Mutations in a minibinder designed against a Pseudocercospora Ecp2 domain protein

The target is an Ecp2 effector domain-containing protein from the fungus Pseudocercospora, and the sequence used may represent one domain of it. The site comprises the face of a helix, a neighbouring strand and the loop that follows that strand.

Target sequence: MQLSITTLSAILAALASHPALVAANGCYSGGETWGQVADAGTIAAARETFCNNNAGDFAADQTKSSCANFDSGNSINWSVHINGVGTTLLSSDCVAALTIEINACEHGSEQDHGRFHYKADPNAGKCP

The starting binder has 87 residues: QEPKGFSSPEQIIKNMFIIAKNKDLTPDQKANLMSQNAYSLDETKAKLSSKQKKELKEIYKIFKEKYKDDPAFEDFKEIVKKYFKKI

Structure prediction before any mutation:
Amino acid sequence: MQLSITTLSAILAALASHPALVAANGCYSGGETWGQVADAGTIAAARETFCNNNAGDFAADQTKSSCANFDSGNSINWSVHINGVGTTLLSSDCVAALTIEINACEHGSEQDHGRFHYKADPNAGKCP
Amino acid sequence: QEPKGFSSPEQIIKNMFIIAKNKDLTPDQKANLMSQNAYSLDETKAKLSSKQKKELKEIYKIFKEKYKDDPAFEDFKEIVKKYFKKI
């Protein structure tokens, strides 16, 4: 009859020691750190490239995303999604929002800024 | 398709603090992101807790001091004022 009490304790301990796969505050709990992918300047250049290629007009509920490989053997997944009616995203707003997602969390993050949802996700291994 | 964003009032307000403390963005970029986050907060239609109102007032004071002359701050200000009788 030990299983009921011990199982509850183990479940509570496991929940307390394992952050959610997607953190409640938008931070990723696992995966690579930014430093494991590239230096800050290289990451900033990749952010600029993504925003220059993917800003502009969004159709309703559209997602634009890409994956970039780095000399480390690791990668970054970038994404921007518009919630609802389409509009135009300025490249400068894309850059600003993704700068926040890079700087906010060691393992990357995703968050809304206005009508757009942004993802900056450093990962182990190359793009698929 | 990625899931839609995680736009609780708590997350939006935390985001506003992160923007306010960021050292890489220009004042205009900060003001624009701040106004976009204020718009998101307004769209939640949520009634803010006392803690959340205190946090929002703190963000407002930081941005008023540094960005009062930026046109984007006016959008932020107009939305934030809805949560207070006087600010």

All structures and outcomes here come from a predictive model, and real binding may differ. Each round mutates the reference, meaning the best design so far, and is compared with it.

At the start, binder residues I18, I19, N22 and L25 gather around target I100, while L25, Q29 and L33 cover A96 on the same target helix. Binder S7, N15, N37 and S40 form hydrogen bonds along the target segment from D112 to G114.

Round 1 combines Q1E/E2M/L33F. Binder Q1 grazes target D61, E2 has no stable contact, and L33 in the second helix rests against target A96, A97 and H113. The variant ranks far lower, and the model cannot place it with confidence. A phenyl ring may crowd the space that leucine fills, but the two N-terminal mutations could also be responsible.

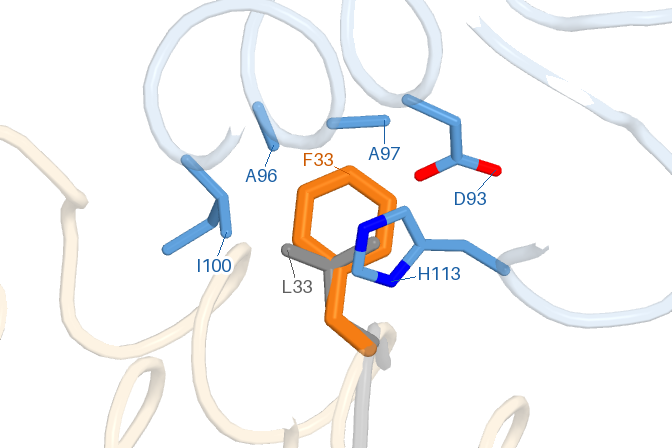
L33F laid onto the earlier pose near target A96, A97 and H113, with the old side chain gray, the new one orange and target residues blue. Here and below, any dashes link polar atoms that lie close in one sampled model; the description keeps to bonds found in a majority of the models.

Round 2 tests E2D, shortening an acidic side chain in the binder's N-terminal loop that makes no lasting contact with the target. The mutation is predicted to be harmless but brings no gain, so the reference stays. D2 also remains free of the target, and although binder N15 loses its hydrogen bond to the backbone of target D112, the ranking hardly moves.

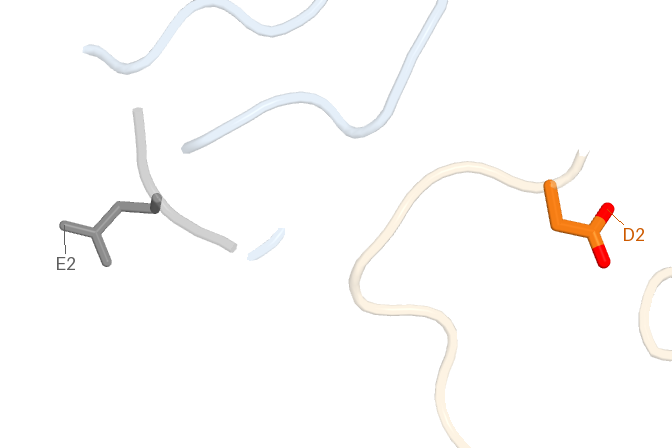
E2D, with no target residue near enough to be drawn.

In round 3, G5Q adds a side chain to a loop glycine that lightly touches target D112 and H117. This is expected to hurt, and the pose becomes uncertain. Glycine allows close approach and backbone angles that other residues disfavor, either of which the loop may need here.

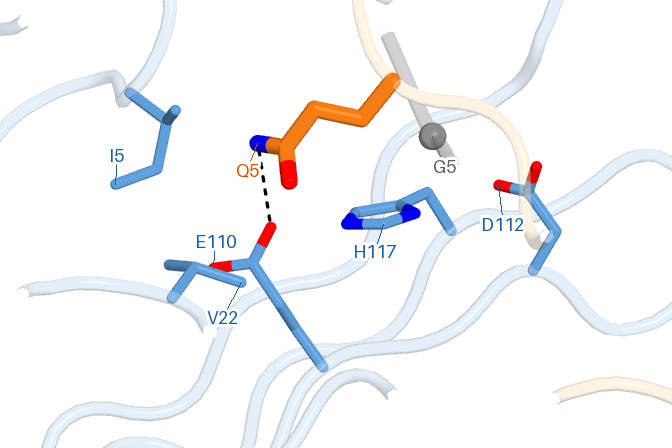
G5Q with target E110, D112 and H117.

Round 4 introduces Q29F in the binder's second helix, where the glutamine lies against target A96. The design ranks lower and has no reliable placement. A rigid aromatic ring may fit poorly against the target helix, and it cannot form the hydrogen bonds available to an amide.

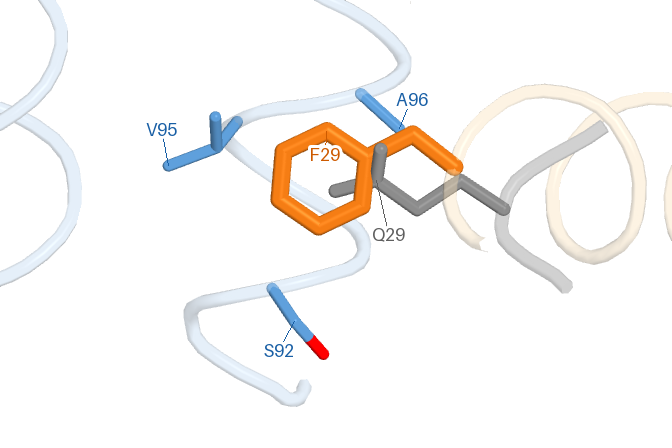
Q29F beside target S92, V95 and A96.

Round 5 makes E2D/L25Y/Y39L. Binder E2 is off the interface, loop residue L25 sits on target A96, T99 and I100, and Y39 in the second helix just reaches target R115. Together they are predicted to be very harmful, leaving no dependable pose. Since E2D alone is neutral, suspicion falls on the other two, particularly the larger, more polar tyrosine at the well-packed position 25, though this round cannot separate them.

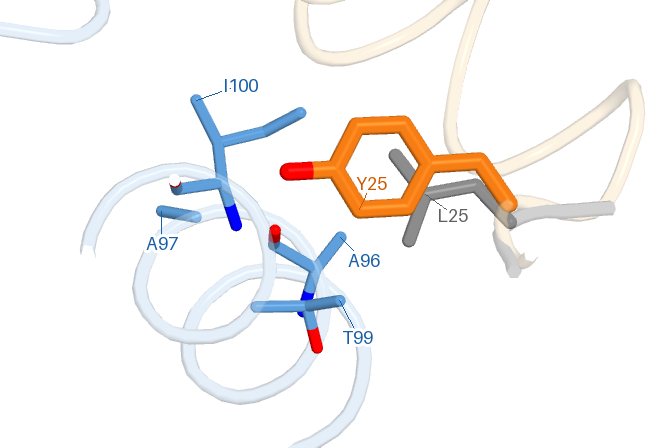
L25Y laid onto the earlier pose, with target A96, A97, T99 and I100.

In round 6, Q29T puts a short, branched residue in place of the glutamine resting on target A96. It ranks far lower, again without a trustworthy pose. Threonine has less reach and is less favorable in helices. Taken with Q29F, this suggests that the position suits a long, flexible polar side chain.

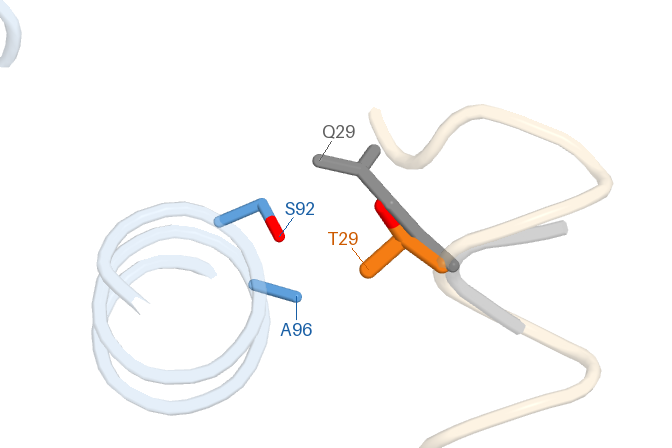
Q29T laid onto the earlier pose, next to target S92 and A96.

Round 7 brings together E2M/K14E/L25E. Binder E2 has no regular partner, K14 in the first helix brushes target N25, and L25 covers target A96, T99 and I100. The combination is expected to hurt greatly, and the model finds no convincing arrangement. Placing a carboxylate on a mostly nonpolar patch is a plausible cause, but the charge reversal at position 14 and the methionine at position 2 may contribute.

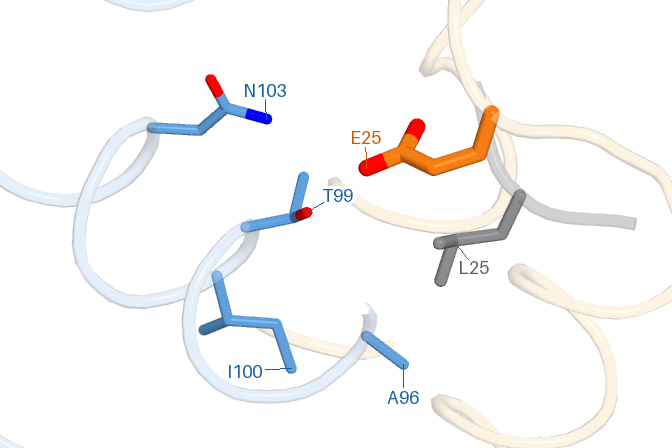
L25E facing target A96, T99, I100 and N103.

Round 8 tries L33W alone, enlarging the leucine that contacts target A96, A97 and H113. The variant ranks lower, with its position on the target unresolved. Tryptophan keeps the hydrophobic character, so the likelier problem is its size or shape against the small alanines of the target helix.

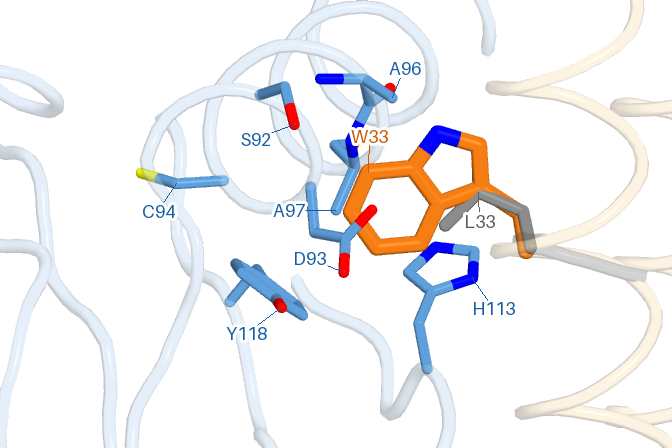
L33W laid onto the earlier pose, among target D93, A96, A97 and H113.

In round 9, I19A trims an isoleucine in the binder's first helix that leans on target I100. The mutation is predicted to be helpful, and this design becomes the reference. A19 only skims I100, and the binder shifts: its N37 gains a hydrogen bond to the backbone of target G114, and its S40 settles against that glycine. Packing is lost between binder I18 and target A104, N22 and I100, and L33 and H113. Removing bulk may let the binder sit more favorably against the G114 loop, and alanine also suits a helix.

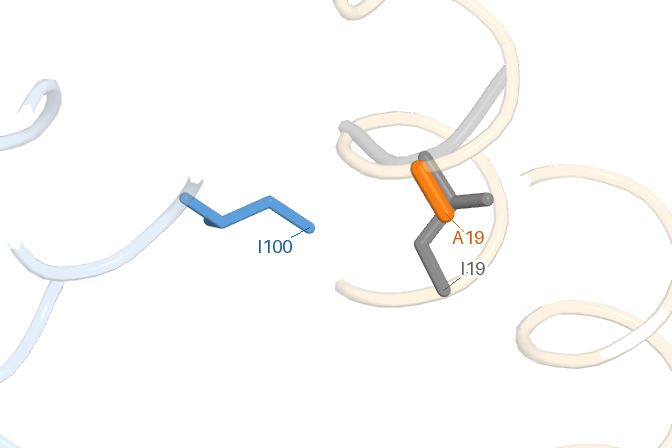
I19A and target I100, with the old binder laid onto the new pose.

Round 10 applies N22M to a binder loop residue that now only grazes target I100. The result ranks far lower and cannot be placed reliably. Although methionine might seem a good partner for isoleucine, the loop may need a polar residue here, a possibility that the contacts alone cannot settle.

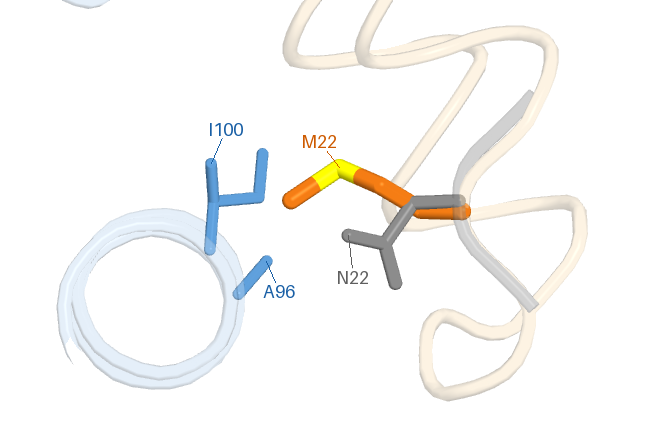
N22M laid onto the earlier pose, near target A96 and I100.

Round 11 tests Y39L by itself, at a second-helix position that has no persistent target contact in the current reference. It ranks higher and is carried forward with I19A. The pose moves, and L39 lightly touches target R115. So small a contact hardly explains the gain, which may instead reflect leucine's preference for helices or the removal of a bulky ring at the edge of the site. The result also makes L25Y the stronger suspect in round 5, although that round used a different reference.

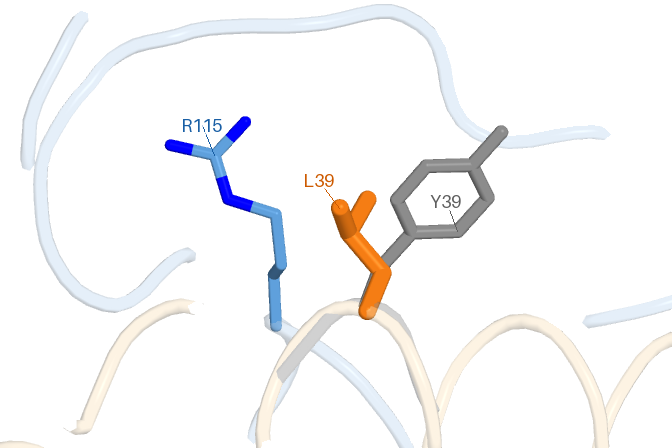
Y39L and target R115, with the old binder laid onto the new pose.

In round 12, E2L replaces the N-terminal loop's glutamate, still without a stable target contact, with a hydrophobic residue. This is predicted to be very harmful. L2 makes no steady contact either, but the binder shifts, its L33 picking up target A97 and its S40 losing a hydrogen bond to the backbone of target R115. These changes do not clearly account for so large a drop. Because aspartate is tolerated, the loop may prefer an acidic or polar residue, which would also implicate E2M in rounds 1 and 7.

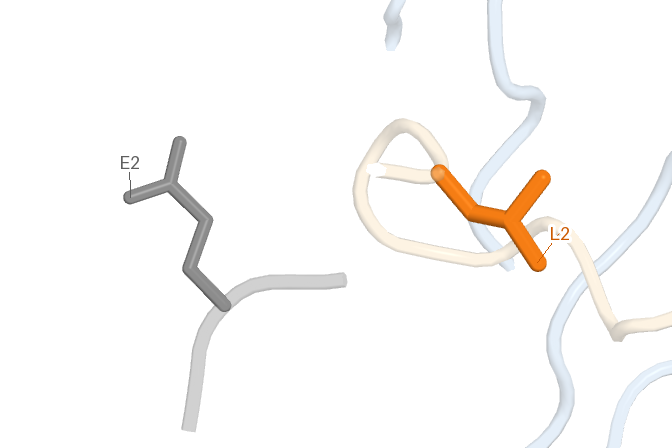
E2L, with no target residue within the view.

Round 13 makes I18T in the binder's first helix, where the isoleucine presses against target I100. The ranking is essentially unchanged, and the reference keeps I18. The pose adjusts and T18 retains only a faint contact with I100, suggesting that close packing from this position is not essential.

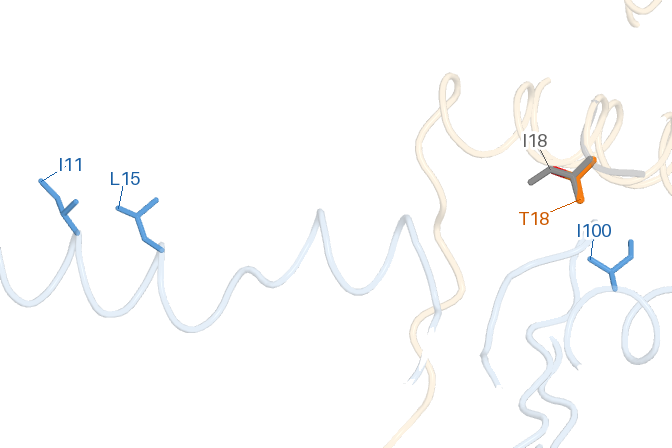
I18T with target I11, L15 and I100.

Round 14 introduces I62E in the binder's third helix, at a position with no lasting contact with the target. The mutation is expected to hurt. E62 likewise stays clear of the target, but the pose changes and binder Q36 loses a hydrogen bond to target D93. The effect is probably indirect, perhaps because a charged residue disturbs packing among the binder's own helices.

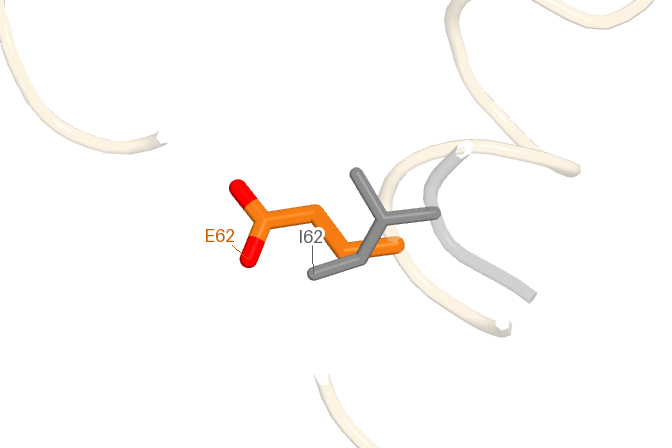
I62E, with no target residue close enough to show.

In round 15, L33K puts a positive charge at the position that now rests on target A96. The design ranks far lower, and no well-defined pose emerges. Target D93 is nearby, but any attraction to it apparently fails to offset placing a charge against the nonpolar helix face. With L33W, this points to a need for a hydrophobic side chain of moderate size.

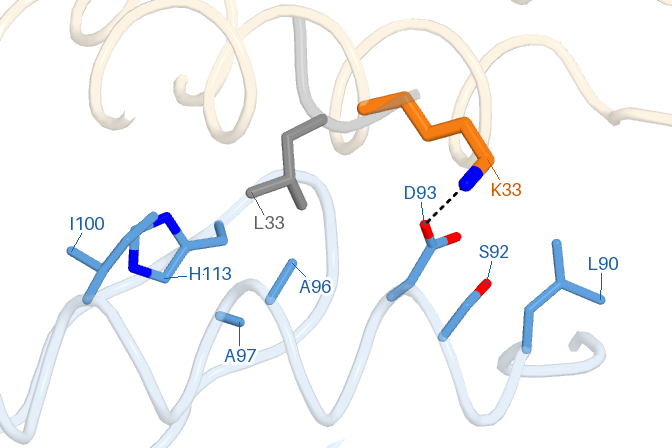
L33K surrounded by target D93, A96, A97, I100 and H113.

Round 16 combines K4N/N22E/E43D. In the reference, binder K4 has no stable target contact, N22 brushes target I100, and E43 in the second helix forms a salt bridge with target R115. The variant ranks far higher and becomes the reference. E22 lies against I100 and N103 and forms a hydrogen bond to N103, D43 keeps the salt bridge, and N4 remains off the interface. As the pose shifts, binder Q36 loses its hydrogen bond to target D93, and S40 loses those to the backbones of G114 and R115, so these bonds appear dispensable. Glutamate offers both a short carbon chain for packing and a hydrogen-bonding tip that methionine lacks, which could explain the gain, but none of these mutations is tested alone.

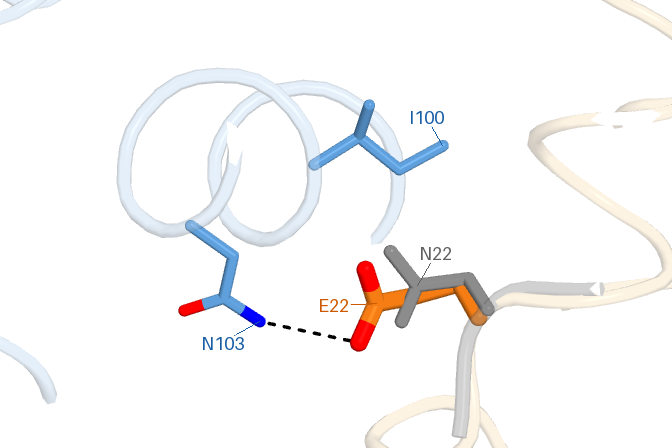
N22E against target I100 and N103.

The best design overall is that of round 16, which carries K4N/I19A/N22E/Y39L/E43D, ranks far above the start and has a confidently predicted interface: QEPNGFSSPEQIIKNMFIAAKEKDLTPDQKANLMSQNALSLDDTKAKLSSKQKKELKEIYKIFKEKYKDDPAFEDFKEIVKKYFKKI

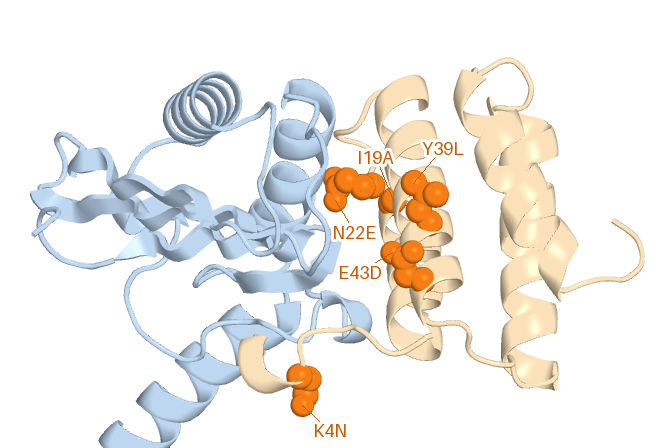
The whole final complex, with the target pale blue, the binder pale orange and the side chains that differ from the start as orange spheres.

The predictions favor a binder that covers the target helix at A96, T99 and I100 with medium-sized aliphatic side chains, here L25 and L33, supported by the more tolerant I18. Polar residues border this patch: binder Q29 rests on A96 and bonds to the backbone of target S92, while E22 and D24 bond to target N103. Along the strand and loop, binder Q11 lies against target Q111, S7 and N15 bond to D112, N37 and S40 meet G114, and an acidic residue at position 43 pairs with R115.

The modelled interface also favors glycine at binder position 5, alanine over isoleucine at 19 and leucine over tyrosine at 39. It disfavors a large aromatic or a charge at 33, a ring or a short branched residue at 29, methionine at 22 and, less certainly, tyrosine or glutamate at 25. Even away from the target, the predictions favor keeping position 2 acidic and position 62 hydrophobic.